Client: A phenylalanine lies exposed on one of this target's helices, with a methionine beside it and charged residues all around. How does a 71-residue minibinder meet such a site?

The target is a Streptomyces Colicin D immunity protein domain-containing protein: MDAAVPGPPAPVPAGSRMNPPRRRSWRTPADVAPDSAAAEQLRLLDGFASGRITAADFALGWHPARRASTANGERLHGPLYALFNEVFMLLEDYTHDPSLHEEGDLSDAELLAAVKSLGRG

The starting binder is: SLLERMERQARKFVRRNPENEISEAEVEAFFSRAGDGFSFASAREFASLLKNPADARDAEFFLSEALKRAQ

Co-folded model of the target and the binder:
Amino acid sequence: MDAAVPGPPAPVPAGSRMNPPRRRSWRTPADVAPDSAAAEQLRLLDGFASGRITAADFALGWHPARRASTANGERLHGPLYALFNEVFMLLEDYTHDPSLHEEGDLSDAELLAAVKSLGRG
Amino acid sequence: SLLERMERQARKFVRRNPENEISEAEVEAFFSRAGDGFSFASAREFASLLKNPADARDAEFFLSEALKRAQ
Repeated sequence: MDAAVPGPPAPVPAGSRMNPPRRRSWRTPADVAPDSAAAEQLRLLDGFASGRITAADFALGWHPARRASTANGERLHGPLYALFNEVFMLLEDYTHDPSLHEEGDLSDAELLAAVKSLGRG
Repeated sequence: SLLERMERQARKFVRRNPENEISEAEVEAFFSRAGDGFSFASAREFASLLKNPADARDAEFFLSEALKRAQ
């Protein structure tokens, strides 16, 4: 079972994504329903990468949205799963509160560079 | 080192929620006992010690991914 996403019910066929949102299973950013918590994570990622939000706002928004995605039964696969896992791992080395910053944690600038690198990949 | 980084992040997961009942000393002992033998089973075992389910899932995922990337 993947620790970052809900446990797997059986995958649904790709053609079924034309059905109502009860499926809520996506492989690429384009597949994601715009009203989903996964879509919120994509908006946060884009906002941070483009400079619209700070690293702190990104970190503070990301974890609740990710946990909401899990709680909503949203399932991520393929490239989307890989992308969101990379973001999770980066943010585990980041803290929004500078008074809690530890040796080895990413700076705001390092986090931004890493996130931009993911977008090119 | 990988083990030091893993232990540091594991302590963060424990601190996130008071209902996680592991002490800092218990975390230290867990990682010391596992040593260079830290495995995917070790990651699952550590996660099982956390009472908060979201913290347990995150901890298992982080530790497993860290181990996978080091291989």

Consultant: The structures and binding outcomes here are all predictions, with no measured affinities behind them. On binder helix 4, Phe61 and Phe62 cover that pair, target Phe88 and Met89, while Asp58 forms salt bridges with target Arg66 and Arg67. Binder helix 1 turns basic side chains toward target Glu92, Asp93, Glu102 and Asp105. This is our baseline, and each variant swaps binder residues in the best design so far.

Client: What happens with Phe61→Ile and Arg69→His?

Consultant: The calculation strongly disfavors them and cannot place the binder reliably. Phe61 rests against target Asn85 and Phe88, while Arg69 pairs with target Glu86 and touches Met89. Disturbing either could be responsible.

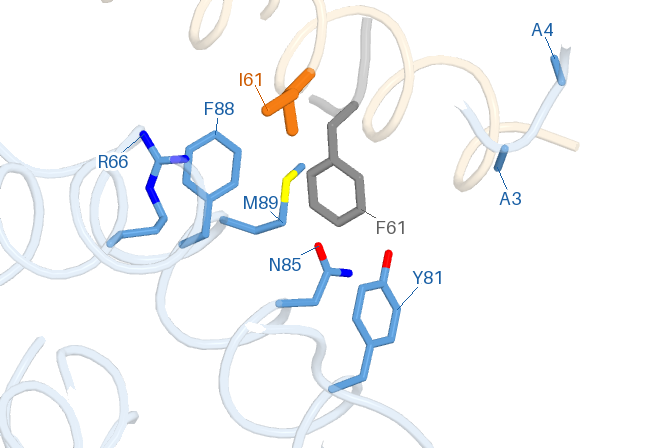
Phe61→Ile near target Asn85, Phe88 and Met89, with the old side chain gray, the new one orange and target residues blue. Only one of the repeated predictions is pictured each time, with dashes for its possible hydrogen bonds; some don't hold up in repeat predictions, and the text doesn't count them.

Client: And Ala54→Glu, Phe61→Gln and Phe62→Tyr?

Consultant: This is a far poorer predicted binder, with no dependable binding geometry. Both rings over the target's hydrophobic patch give way to more polar groups, a plausible cause, though the swaps are not separated here.

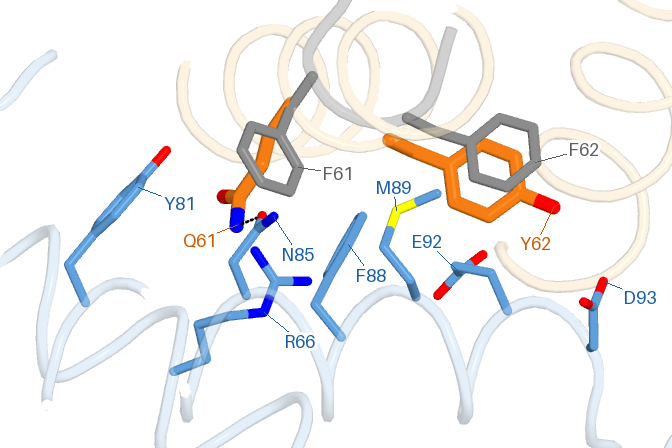
Phe61→Gln and Phe62→Tyr near target Phe88, Met89 and Glu92.

Client: How about Arg8→His, Gln9→Tyr and Arg69→His?

Consultant: They are expected to reduce affinity sharply, and the binder's placement becomes uncertain. In the baseline, Arg8 pairs with target Glu102 and Asp105, and Gln9 hydrogen-bonds to the backbone of target Glu92. Histidine, shorter and mostly neutral, probably replaces arginine poorly beside acids.

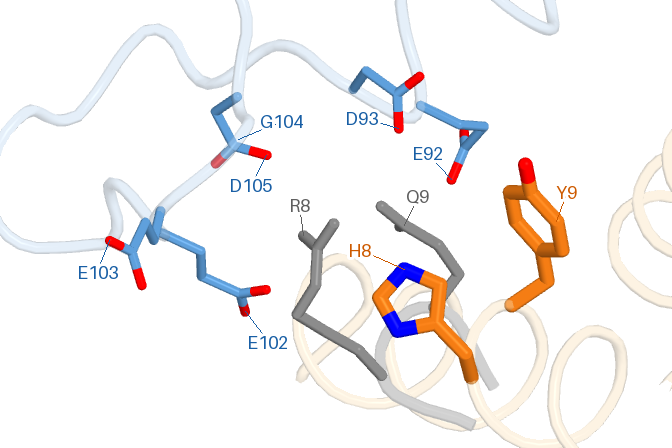
Arg8→His and Gln9→Tyr near target Glu92, Glu102 and Asp105.

Client: What does Ala54→Glu do alone?

Consultant: It is predicted to be tolerated. Glutamate keeps alanine's contact with target Arg67 and adds a salt bridge, perhaps offset by the cost of ordering a flexible side chain. The baseline stays.

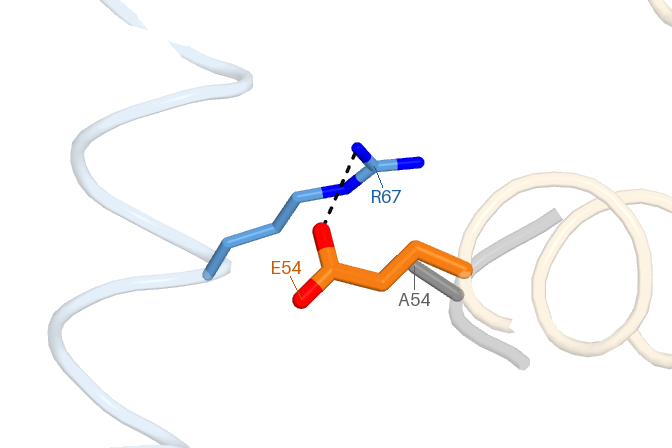
Ala54→Glu beside target Arg67.

Client: Phe62→Lys with Glu65→Pro?

Consultant: That is predicted to be severely damaging, leaving no trustworthy complex. Phe62 lies against target Phe88, Met89 and Glu92, and Glu65 against target Met89. Lysine would bring charge onto a greasy patch, and proline may distort the binder's helix.

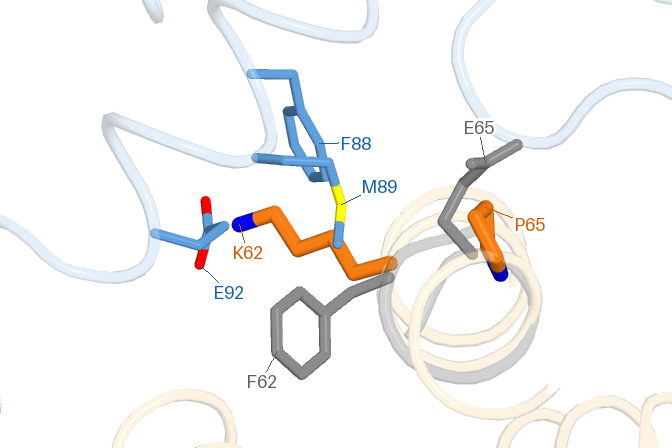
Phe62→Lys and Glu65→Pro, overlaid on the baseline's pose, near target Phe88, Met89 and Glu92.

Client: And Ala54→Gln?

Consultant: Expected affinity is essentially unchanged. Glutamine still touches target Arg67, while binder Gln9 loses its hydrogen bond to the target backbone. The swap is not kept.

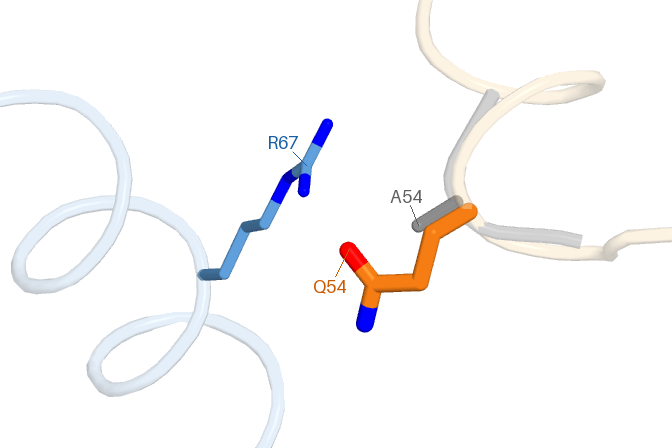
Ala54→Gln beside target Arg67.

Client: What about Phe13→His with Ala54→Asp?

Consultant: The pair is favored by the calculation and becomes the baseline. Where Phe13 only grazes target Phe88 and Glu92, His13 hydrogen-bonds to that glutamate. Asp54 takes over a salt bridge to target Arg67 from binder Asp55. Binder Arg8, Arg11 and Lys12 also gain contacts with target Gly104, Glu102 and Thr95, respectively. Better polar matching may explain it, but neither swap can claim sole credit.

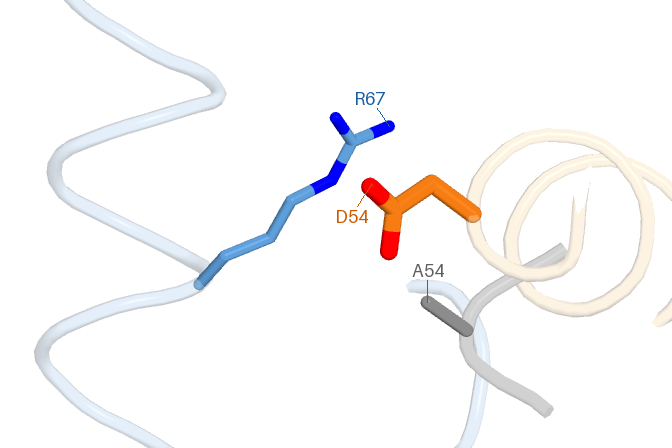
Ala54→Asp beside target Arg67.

Client: How do Gln9→Val, Glu24→Asp and Ala66→Leu fare?

Consultant: They make a much better predicted binder, and all carry forward. Leu66 settles against target Met89, which alanine scarcely reaches. Val9 keeps contact with target Glu92 without glutamine's hydrogen bond, and binder Arg8 gains one to the backbone of target Gly104. Position 24 has no lasting target contact either way. Added hydrophobic coverage is a reasonable guess, although no swap is isolated.

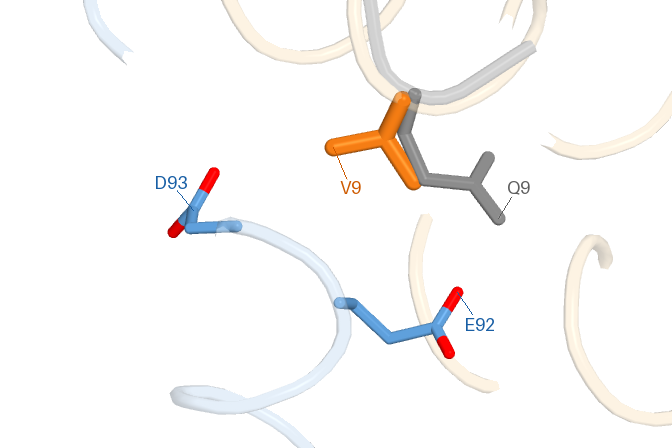
Gln9→Val near target Glu92 and Asp93.

Client: What does Asp58→Leu do?

Consultant: It is expected to reduce affinity greatly, and no reliable arrangement emerges. Aspartate sits near the like-charged target Glu92, but its salt bridges to target Arg66 and Arg67 apparently outweigh that repulsion. Leucine cannot form them.

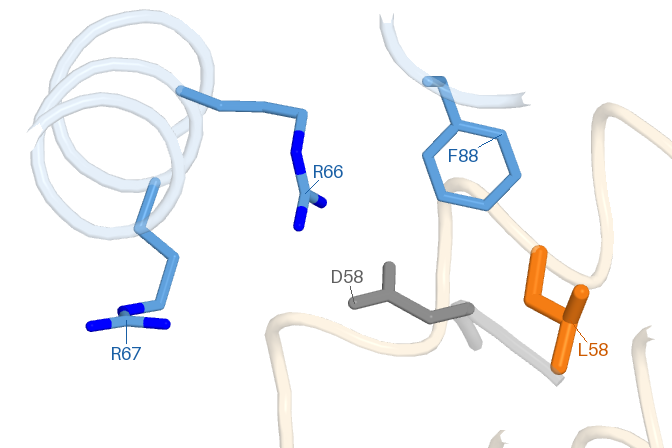
Asp58→Leu near target Arg66, Arg67 and Phe88.

Client: And Ala59→Val?

Consultant: It is predicted to be advantageous and joins the baseline. Neither residue at this helix 4 position consistently touches the target, so the contacts do not explain the gain.

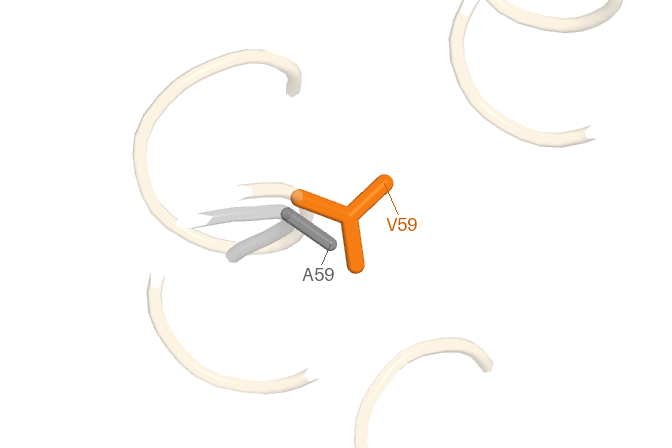
Ala59→Val, with no target residue close enough to draw.

Client: What about Asp54→Ile, Asp58→Phe and Phe61→Trp?

Consultant: The calculation heavily disfavors them. Ile54 still touches target Arg67, Phe58 lies against target Arg66, Arg67, Thr70 and Phe88, and Trp61 extends to target Met89. Yet the aspartates' salt bridges vanish, suggesting that extra bulk cannot replace charge pairing here.

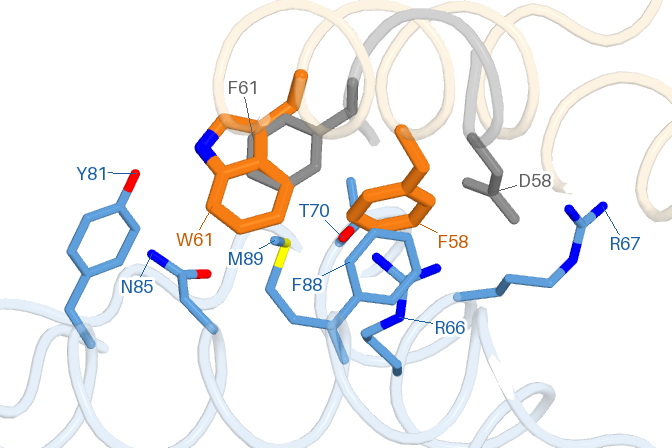
Phe61→Trp and Asp58→Phe near target Arg66, Arg67, Phe88 and Met89.

Client: Arg8→Leu?

Consultant: That alone gives a far poorer predicted binder. Arginine bridges to target Asp93 and Asp105 and hydrogen-bonds to the Gly104 backbone, whereas leucine retains only contact with target Glu102. A new bond from binder Lys12 to the backbone of target Glu92 seems insufficient to compensate.

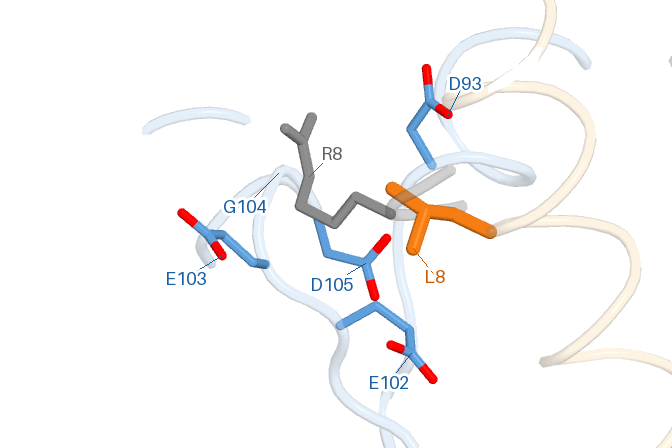
Arg8→Leu near target Asp93, Glu102, Gly104 and Asp105.

Client: How about Asp54→Ser, Asp58→Asn and Phe62→Trp?

Consultant: Together they are predicted to be very damaging. Ser54 loses hold of target Arg67, and Asn58 merely brushes target Arg66 and Phe88. Trp62 adds contact with target Phe88, so the missing charges are the likelier cause, though tryptophan may contribute.

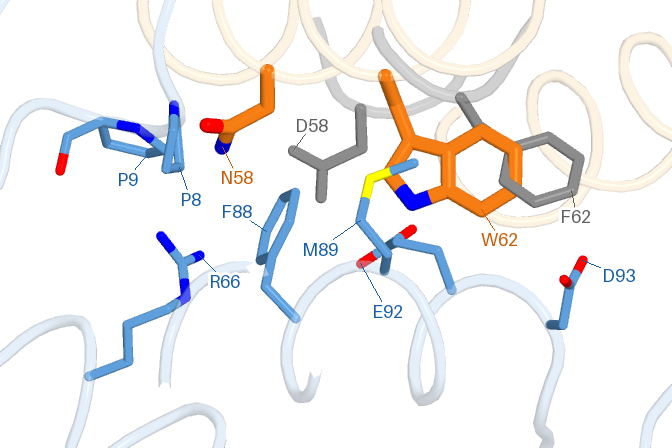
Phe62→Trp and Asp58→Asn near target Arg66, Phe88, Met89 and Glu92.

Client: What happens with Arg16→Met?

Consultant: The calculation is indifferent, so the baseline stands. Methionine leans on target Leu100, which arginine only skims, but this helix 1 contact appears to add little.

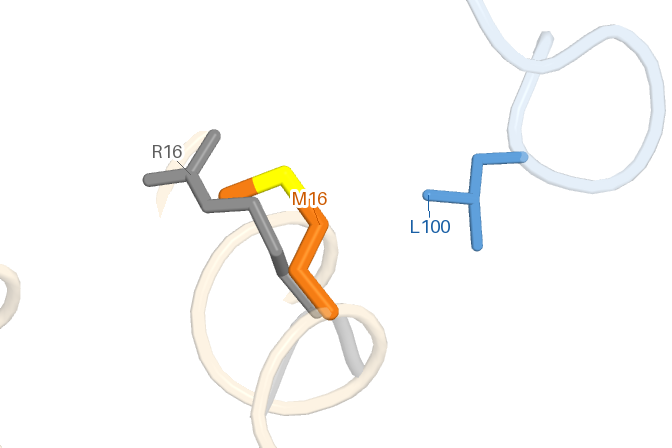
Arg16→Met beside target Leu100.

Client: And Phe62→Tyr by itself?

Consultant: It is predicted to be tolerated, but is not adopted. The ring stays against target Met89 and Glu92 and adds a hydrogen bond to target Asp93. Since Ala54→Glu is also neutral alone, suspicion for their earlier combination falls on Phe61→Gln, although the baseline has since changed.

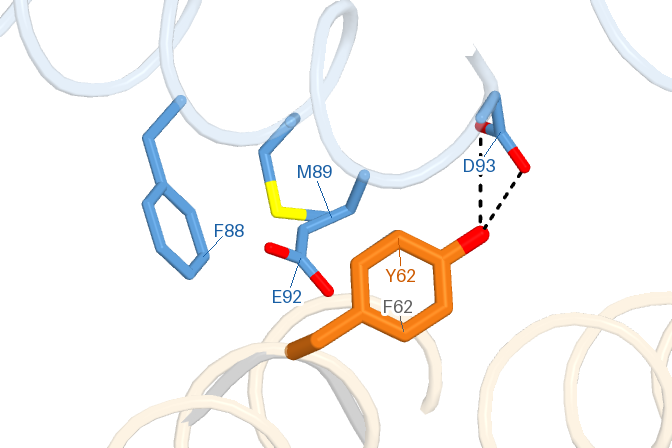
Phe62→Tyr near target Met89, Glu92 and Asp93.

Client: Arg11→Ile with Asp54→Asn?

Consultant: This variant is disfavored by the calculation. Ile11 gives up the salt bridge to target Glu102, and Asn54 touches target Arg67 without pairing charges. Either loss could account for it, despite binder Lys12 gaining a bond to the backbone of target Glu92.

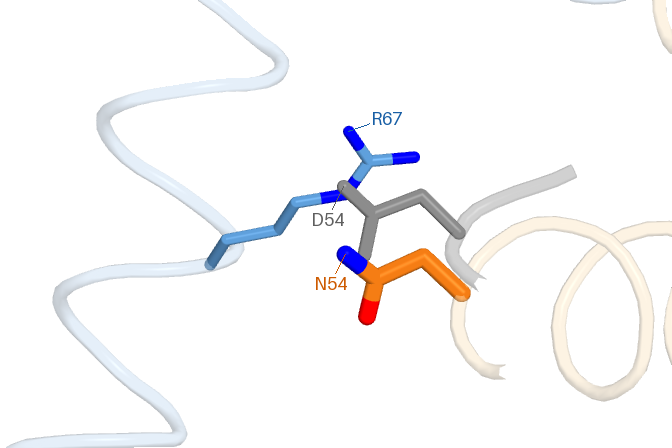
Asp54→Asn beside target Arg67.

Client: What about Glu65→Val?

Consultant: It is expected to reduce affinity. Both side chains touch target Met89, so that contact offers no explanation. Valine's weaker helix preference might matter, as might binder Arg16 now sitting near the like-charged target Arg67.

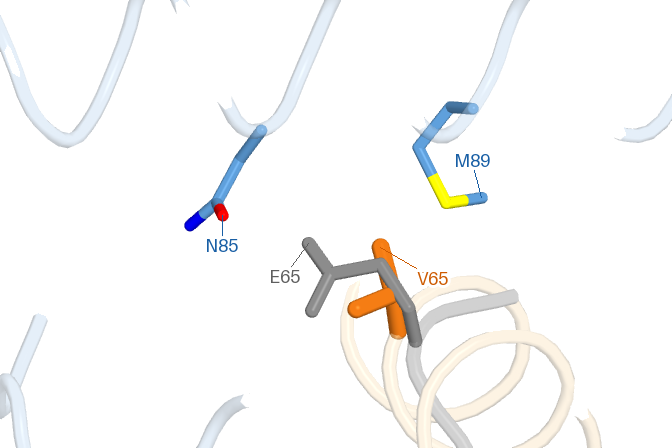
Glu65→Val near target Asn85 and Met89.

Client: Which design comes out best?

Consultant: The one carrying Gln9→Val, Phe13→His, Glu24→Asp, Ala54→Asp, Ala59→Val and Ala66→Leu. It is a far better predicted binder than the start, with a confidently modelled interface.

Its sequence is: SLLERMERVARKHVRRNPENEISDAEVEAFFSRAGDGFSFASAREFASLLKNPDDARDVEFFLSELLKRAQ

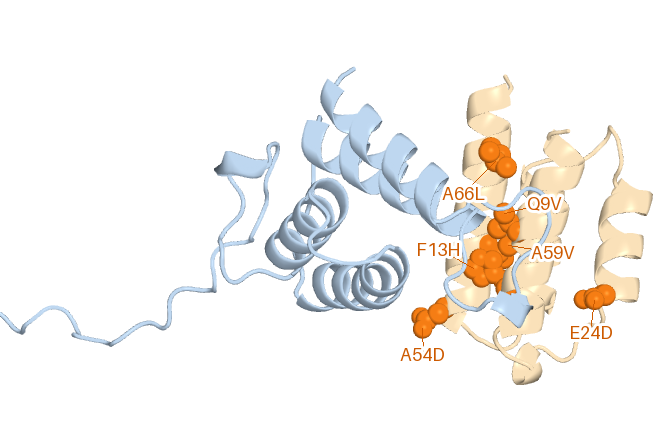
The whole final complex, with the target pale blue, the binder pale orange and side chains that differ from the start as orange spheres.

Client: So what does this target want from a binder?

Consultant: The predictions favor a hydrophobic center between oppositely charged flanks. Over target Phe88 and Met89, they favor binder Phe61, phenylalanine or tyrosine at 62, and Leu66, though the evidence for 61 and 66 comes from combined swaps.

Facing target Arg66 and Arg67, they favor aspartate at binder position 58, with another at the apparently more forgiving 54. Facing the target's acidic stretch, they favor long, positive side chains, most clearly binder Arg8, accompanied by Arg5, Arg11, Lys12 and Arg15. Binder Val9 and His13 meet target Glu92, and binder Arg69 pairs with target Glu86. The binder's Val59 and Glu65 are preferred for less evident reasons.

The predictions argue against trading the salt bridges of binder Arg8 or Asp58 for hydrophobic bulk and, less certainly, against removing the central rings or putting proline in helix 4.